# A minibinder against a DegV family protein

The target is a DegV family protein from Garciella nitratireducens, possibly a single domain of it.

Target sequence: MVGIEKTRGKKRAMDILINKVPSYAKNIYVHHILNEKEAEEVAKILKKKCPEANILVEEIGPVTGSHLGPYAIGIVYNW

Starting minibinder, 81 residues: MSVEEVFRLMAEQMAEAFERVLEEGDLEDDPFLVFGPDGPYRVGLDMVIPANPEATPEDIRAFMEEEVRAFLRAFGPELEQ

The predicted pose of the binder on its target:
């Protein structure tokens, strides 16, 4: 079952997101919509947390009809 | 089940979870939503978005599919099947 956590404050949300990634992750891809600065900060923290991971950051291309606008950040990873 | 199929199921679960949030209608101010499916898989597919009552489950699914596509393009050959 997928849990959704509601939180106030962007920094708290990013902390929750980062905490989901195990320190032994192998490959990590951080994606964003027009939010490069925040995505790069997340990647910087993950690089320290997951020292052996290969980490990439990329802006997501257009999402048709999307209302997800700026600040969306996704992390895809394996371990 | 292939890694692609695992990710596809995870993305659908996230879209369904978002639909339940919309049905509950309990969005206050402009909170952030943090998603991540639970499961026995050795992969993660997580996101954070600002809460937006105009967003749809399809928006979530489309975002997740783009994330997965990019990840598999970059790292797919390394993943064990």
């Amino acid at each position: 079952m997928v849990g959704i956590e509601k939180t106030r404050g962007k920094k708290r949300a990013m902390d929750i997101l980062i905490n989901k990634v195990p320190s032994y992750a192998k490959n990590i891809y951080v994606h964003h919509i027009l939010n490069e600065k925040e995505a790069e900060e997340v990647a910087k923290i993950l690089k320290k947390k997951c020292p052996e991971a290969n980490i990439l950051v990329e802006e997501i291309g257009p999402v048709t009809g999307s209302h997800l606008g700026p600040y969306a950040i996704g992390i895809v990873y394996n371990w | 089940m292939s890694v692609e199929e695992v990710f596809r199921l995870m993305a659908e679960q996230m879209a369904e979870a978002f639909e339940r949030v919309l049905e509950e209608g309990d969005l206050e101010d402009d909170p952030f939503l943090v998603f991540g499916p639970d499961g026995p898989y050795r992969v993660g597919l997580d996101m954070v978005i600002p809460a937006n009552p105009e967003a749809t489950p399809e928006d979530i699914r489309a975002f997740m599919e783009e994330e997965v596509r990019a990840f598999l393009r970059a790292f797919g050959p390394e993943l064990e099947q």

Every structure and outcome here is a computational prediction, and none comes from an assay.

The binder's first strand pairs backbone to backbone with target Glu5 and Thr7, and its second with target Ile73, Ile75 and Tyr77. Its first helix rests against target Val2 and Ile4, while its second covers a surface including target Tyr29, His31 and Ile60. Each variant alters the incumbent, the best binder so far, and residues belong to the binder unless marked as the target's.

## The first strand, neighbouring loops and second helix

Problem: Assume P31E+G36T+A74E is introduced. First-strand Pro31 grazes target Thr7, loop Gly36 grazes target Val2, Gly3 and Lys20, and second-helix Ala74 rests on target Tyr29. Is binding predicted to drop?

Solution: Yes, sharply. No reliable bound arrangement emerges, and this variant alone cannot show which substitution is responsible.

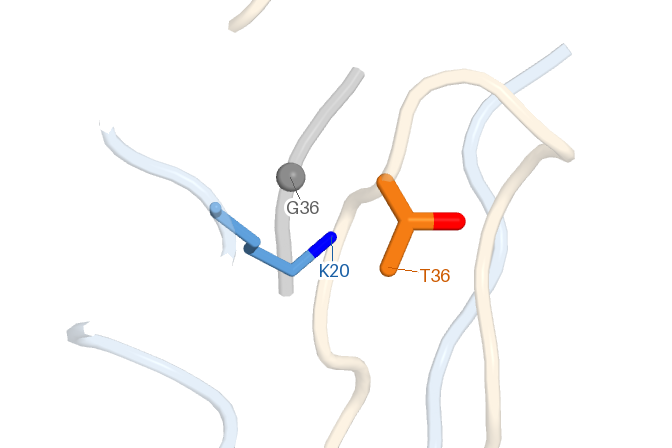
G36T near target Lys20, overlaid on the earlier design's pose, with the old side chain gray, the new one orange and the target's residues blue. Throughout, dashed lines are the polar contacts of just the one model drawn; the text goes by what most predictions agree on, which may be fewer bonds.

Problem: R42Y replaces a loop arginine that lies against target Trp79 and hydrogen-bonds to its backbone. Does this hurt or help?

Solution: It hurts predicted binding badly, leaving the binder's placement uncertain. A rigid ring may be unable to reproduce arginine's flexible reach and hydrogen bonding.

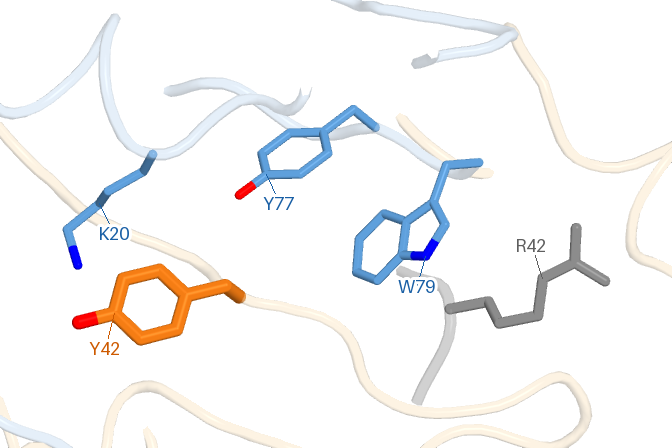
R42Y overlaid on the earlier pose, with target Lys20, Tyr77 and Trp79.

Problem: Take G36T alone, at the glycine that grazes target Val2, Gly3 and Lys20. Gain, loss, or wash?

Solution: A predicted gain, and this variant becomes the incumbent. Thr36 pairs its backbone with target Gly3, and both leans on target Lys20 and makes a backbone hydrogen bond to it. Extending the strand pairing probably outweighs losing Asp29's salt bridge to target Arg8 and Arg42's side-chain hydrogen bond to target Trp79.

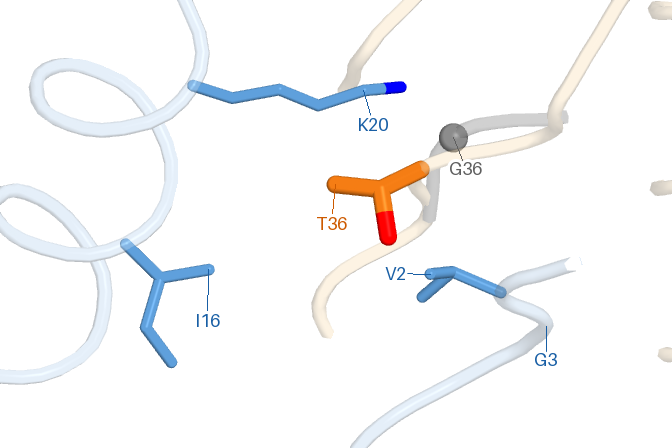
G36T with target Val2, Gly3, Ile16 and Lys20.

Problem: With Thr36 in place, A74E replaces the alanine on target Tyr29. What happens to binding?

Solution: It is predicted to fall steeply, with no convincing complex. Placing a charge against the ring may be costly, at least in this version of the binder.

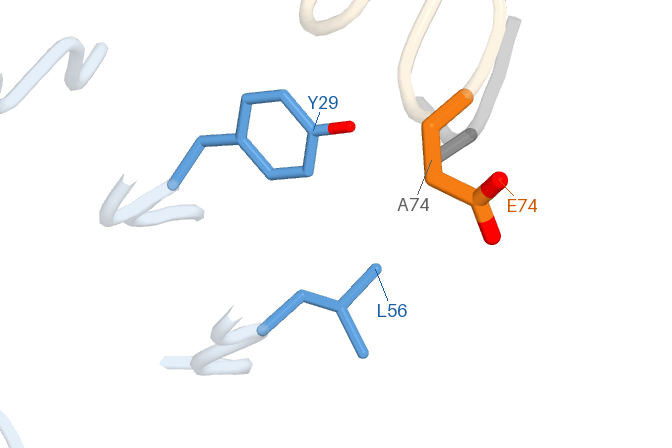
A74E with target Tyr29 and Leu56.

Problem: F75L shrinks a second-helix residue that, in the starting design, touches target Asn27, Tyr29, Asn54 and Leu56. Would it be a gain or a loss?

Solution: A large predicted loss, without a dependable pose. Leucine is still hydrophobic, but probably cannot cover the patch as a broad ring does.

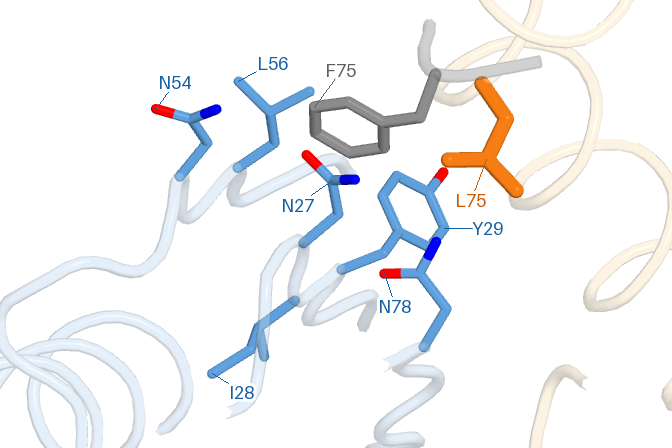
F75L with target Asn27, Tyr29, Asn54 and Leu56.

Problem: Suppose P31D+A55P+A70R is introduced. Pro31 now rests on target Arg8, loop Ala55 skims target His67 and Leu68, and second-helix Ala70 meets target Tyr29 and His31. Is binding expected to drop?

Solution: Yes, a severe drop is predicted, and no clear pose remains. Arginine could crowd the helix face, or the proline changes could disturb the backbone, but their effects cannot be separated.

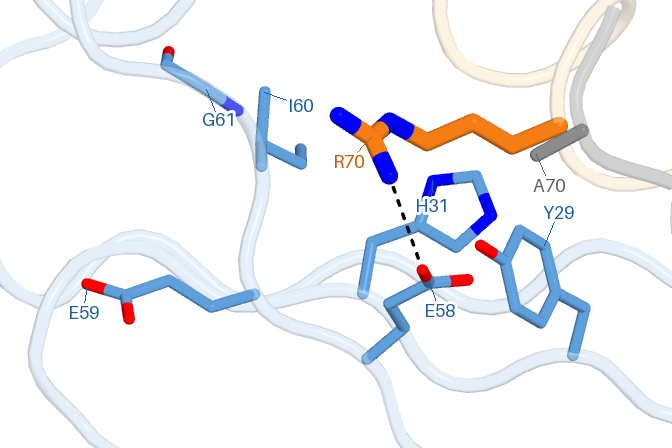
A70R with target Tyr29, His31, Glu58 and Ile60.

## The second strand and the helices

Problem: V43F enlarges a second-strand valine lying against target Asn78. Does it hurt or help?

Solution: It hurts predicted binding. Phe43 still touches target Asn78, and Arg42 regains its side-chain hydrogen bond to target Trp79, so the contacts do not explain the decline.

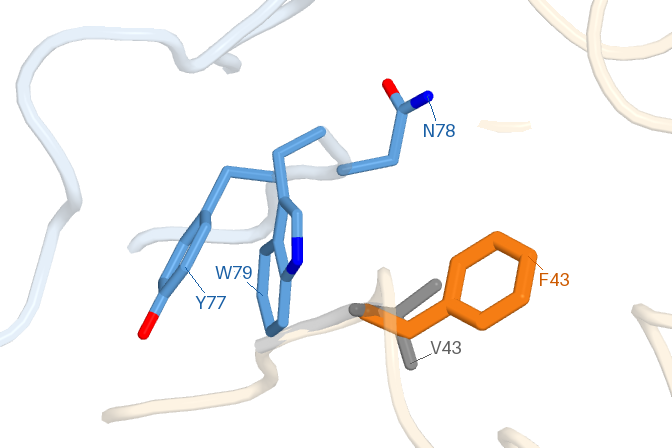
V43F with target Tyr77, Asn78 and Trp79.

Problem: Consider D29E+M47I+A70L. Loop Asp29 brushes target Arg8, second-strand Met47 brushes target Leu17, Ile73 and Gly74, and Ala70 meets target Tyr29 and His31. Gain, loss, or wash?

Solution: A predicted loss. Glu29 and Leu70 keep the old partners, Ile47 settles on target Gly74, and binder Ile60 reaches target Leu68. The altered packing may come with strain, though no single substitution can be blamed.

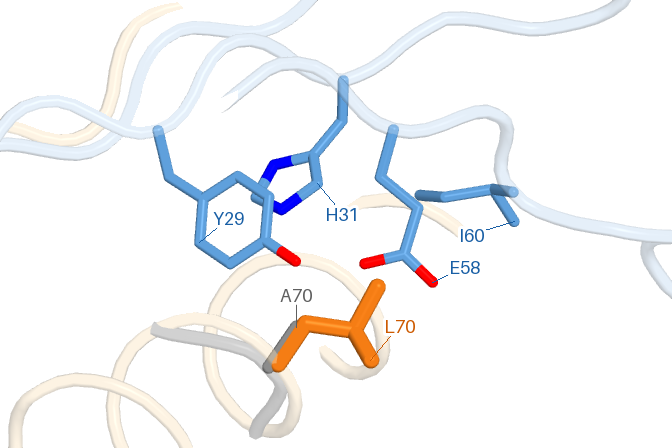
A70L with target Tyr29, His31, Glu58 and Ile60.

Problem: A17Q lengthens a first-helix alanine that sits against target Ile4. What happens to binding?

Solution: Predicted binding falls a long way, and the binder finds no definite position. This hydrophobic contact probably lacks room for a long polar side chain.

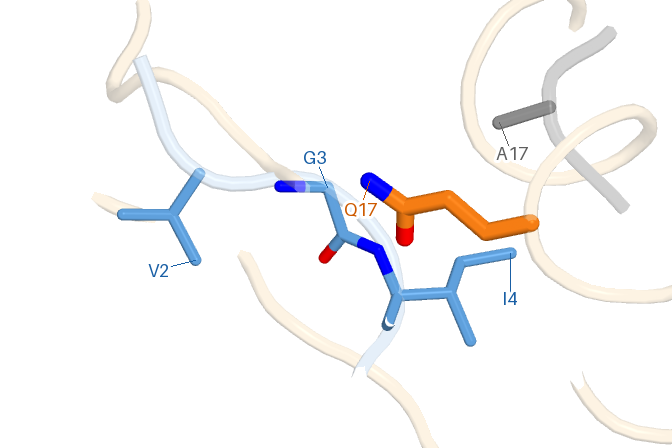
A17Q overlaid on the earlier pose, with target Val2, Gly3 and Ile4.

Problem: In Q13H+F18M+P50V, first-helix Gln13 and Phe18 change along with second-strand Pro50. They respectively graze target Met1, press on target Ile4 and rest on target Tyr71. Would this be a gain or a loss?

Solution: A heavy predicted loss, with no trustworthy complex. Losing the phenylalanine or proline ring might loosen the packing, but neither is tested alone.

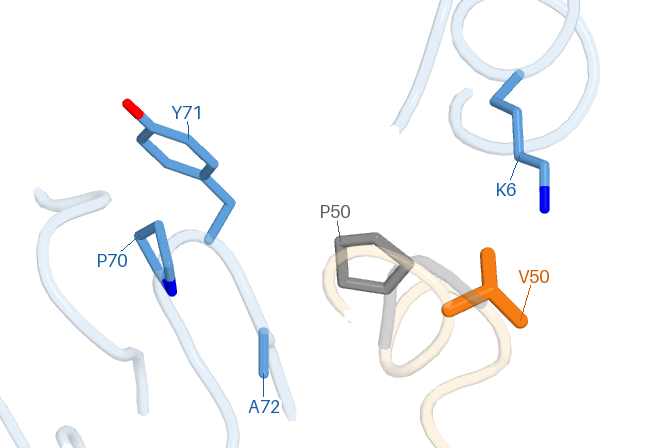
P50V with target Lys6, Pro70, Tyr71 and Ala72.

## The loop between the strands and the second helix

Problem: Assume R42Y is introduced with Thr36 present. Here Arg42 lies against target Trp79 and pairs with its backbone. Is binding predicted to drop?

Solution: Yes, steeply again, with the pose unresolved. The incumbent already lacks Arg42's side-chain hydrogen bond, so a mismatch in shape or charge seems the likelier explanation.

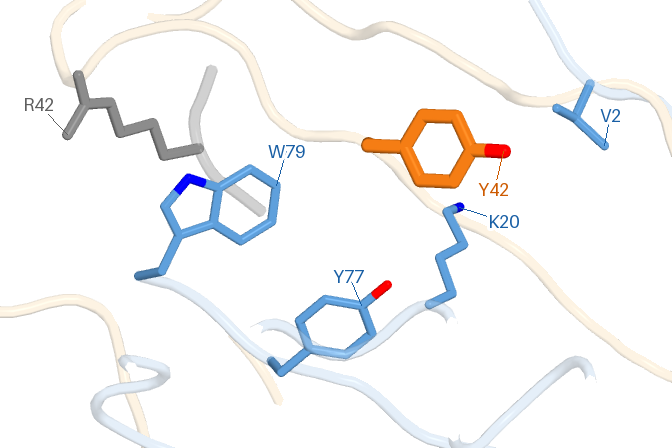
R42Y overlaid on the earlier pose, with target Val2, Lys20, Tyr77 and Trp79.

Problem: R42Y+I60L+L79Q changes that arginine on target Trp79 and two second-helix residues. Ile60 skims target Leu68, and Leu79 touches target Asn78. Does the combination hurt or help?

Solution: It greatly hurts predicted binding and yields no reliable placement. R42Y alone does likewise, so the other substitutions evidently fail to compensate.

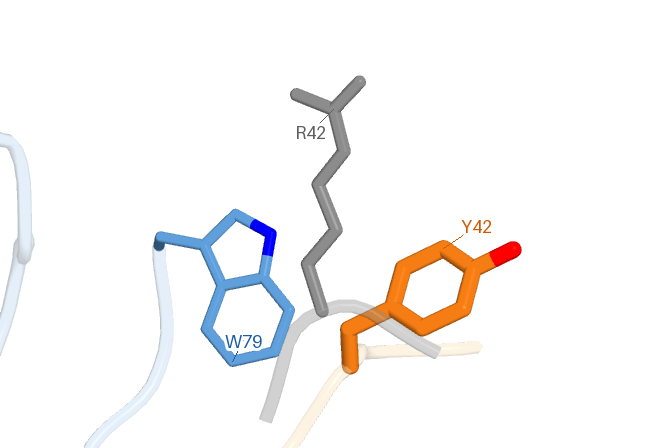
R42Y with target Trp79.

Problem: Consider P31E+G39S+A74E. Pro31 rests on target Arg8, loop Gly39 has no lasting target contact, and Ala74 rests on target Tyr29. Gain, loss, or wash?

Solution: A predicted gain, and all three substitutions join G36T in the incumbent. Glu74 spans target Tyr29 and Leu56, Glu31 only brushes target Lys6, Thr7 and Arg8, and Thr36 loses its hydrogen bond to target Lys20.

Notice that only G39S separates this design from the much poorer P31E+G36T+A74E variant. Ser39 therefore matters in this combination despite having no lasting target contact, perhaps because it restrains the loop.

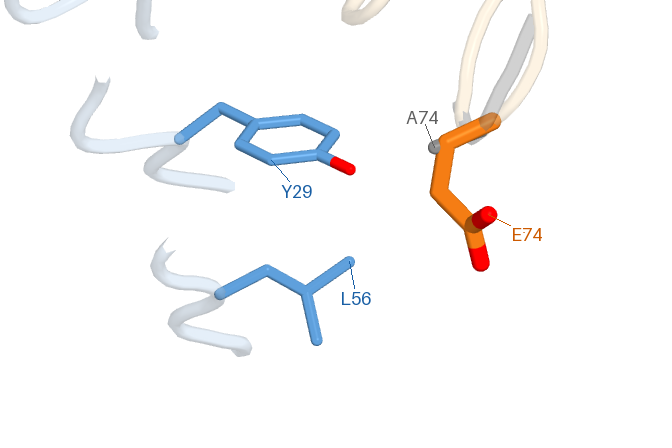
A74E with target Tyr29 and Leu56.

## The first strand and the rim of the interface

Problem: E28W+F35Y+A55Q alters loop Glu28, which grazes target Arg8, first-strand Phe35, which covers target Ile4, and Ala55, which skims target His67 and Leu68. What happens to binding?

Solution: It is predicted to fall sharply. Trp28 and Tyr35 keep the old contacts, Gln55 presses closer to its neighbours, and Glu24 gains a salt bridge to target Lys6. However, Met14 loses its packing against target Gly3, as does Asp46 against target Lys20, which may signal a poorer overall fit.

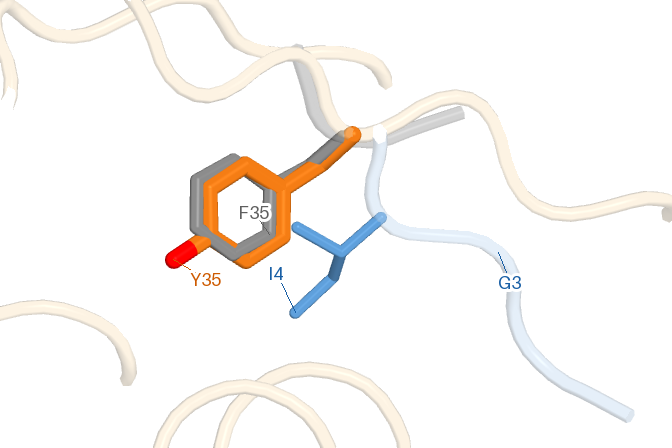
F35Y with target Gly3 and Ile4.

Problem: F32M replaces a first-strand residue that pairs with target Thr7 and covers target Gly9, Lys10 and Ala13. Would it be a gain or a loss?

Solution: Neither, by prediction, so the incumbent stays. Met32 gives up only the contact with target Gly9, suggesting that a flexible hydrophobic side chain suffices.

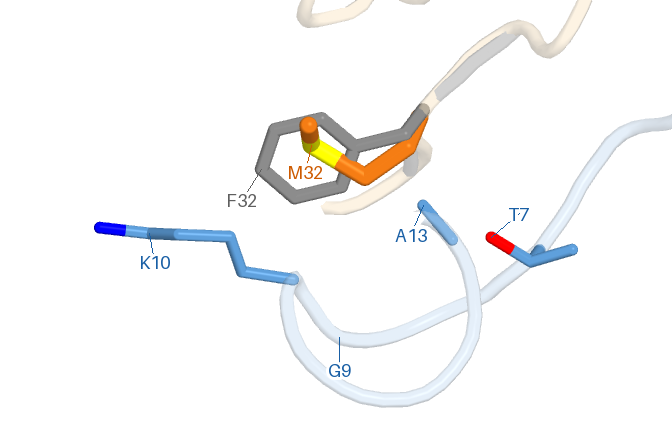
F32M with target Thr7, Gly9, Lys10 and Ala13.

Problem: Suppose E78D shortens the second-helix glutamate that now only brushes target Asn27. Is binding predicted to drop?

Solution: No, it is predicted to stay about level, and the substitution is not kept. Asp78 hydrogen-bonds to target Asn27, and Phe75 regains contact with target Tyr29. Competition from water may limit the new bond's value.

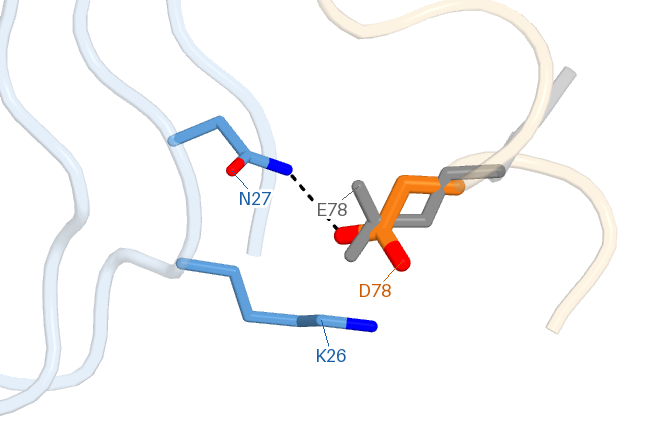
E78D with target Lys26 and Asn27.

Problem: Take F7K+M14L+A62T. In the first helix, Phe7 touches target Val76 and Met14 touches target Gly3, while second-helix Ala62 has no regular target partner. Does this hurt or help?

Solution: It hurts predicted binding severely. None of the new residues holds a target contact. Packing appears elsewhere, including Leu27 against target Lys6, but Val34 leaves target Leu17 and Pro37 loses its backbone hydrogen bond to target Lys20. Weaker hydrophobic support from the first helix may shift the binder.

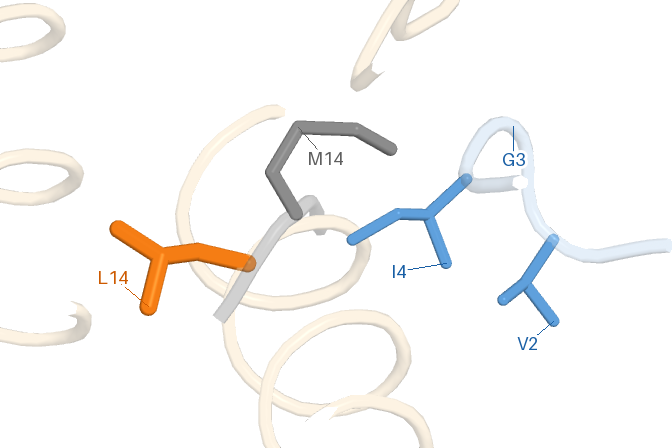
M14L with target Val2, Gly3 and Ile4.

Problem: D30E lengthens a loop aspartate that lightly touches target Thr7, Arg8 and Gly9. Gain, loss, or wash?

Solution: A predicted wash, leaving the incumbent unchanged. Glu30 has the same charge and the same glancing contacts, which probably explains the similar result.

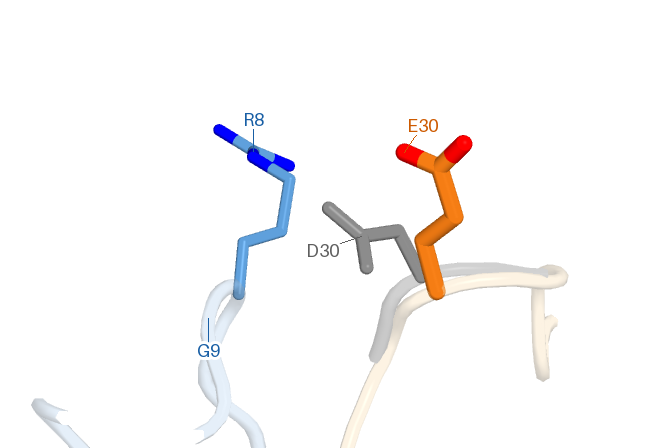
D30E with target Arg8 and Gly9.

## The whole interface

The best design carries P31E+G36T+G39S+A74E. It is predicted to bind far better than the start, with a confidently modelled interface.

Final sequence: MSVEEVFRLMAEQMAEAFERVLEEGDLEDDEFLVFTPDSPYRVGLDMVIPANPEATPEDIRAFMEEEVRAFLREFGPELEQ

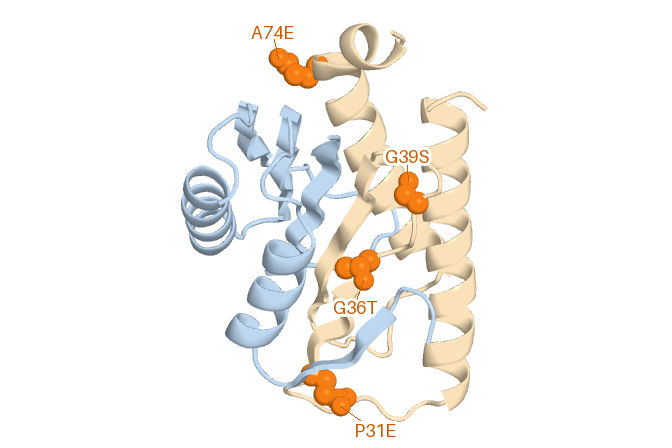
The final complex, with the target pale blue, the binder pale orange and side chains that differ from the start as orange spheres.

What does this target want from a binder? The predictions favor backbone pairing along both strands, through Phe32 and Val34 on one side and Gly44, Asp46 and Val48 on the other, extended by Thr36 and Arg42. They favor hydrophobic cover on target Ile4 from small Ala17 together with Val21 and Phe35. The second helix presents aromatic Phe63, Phe71 and Phe75 around small Ala70, while Asp46 and Asp59 supply polar contacts to target Lys20 and His67, respectively.

The predictions tolerate methionine at binder position 32 and either acid at 30 and 78. They disfavor glutamine at 17, tyrosine at 42, phenylalanine at 43 and leucine at 75. Enlarging Ala70 or replacing Phe7 and Met14 also looks risky, though that evidence comes only from combinations. Glutamate at 74 is favored only alongside Glu31, Thr36 and Ser39, so the predictions support keeping those residues together.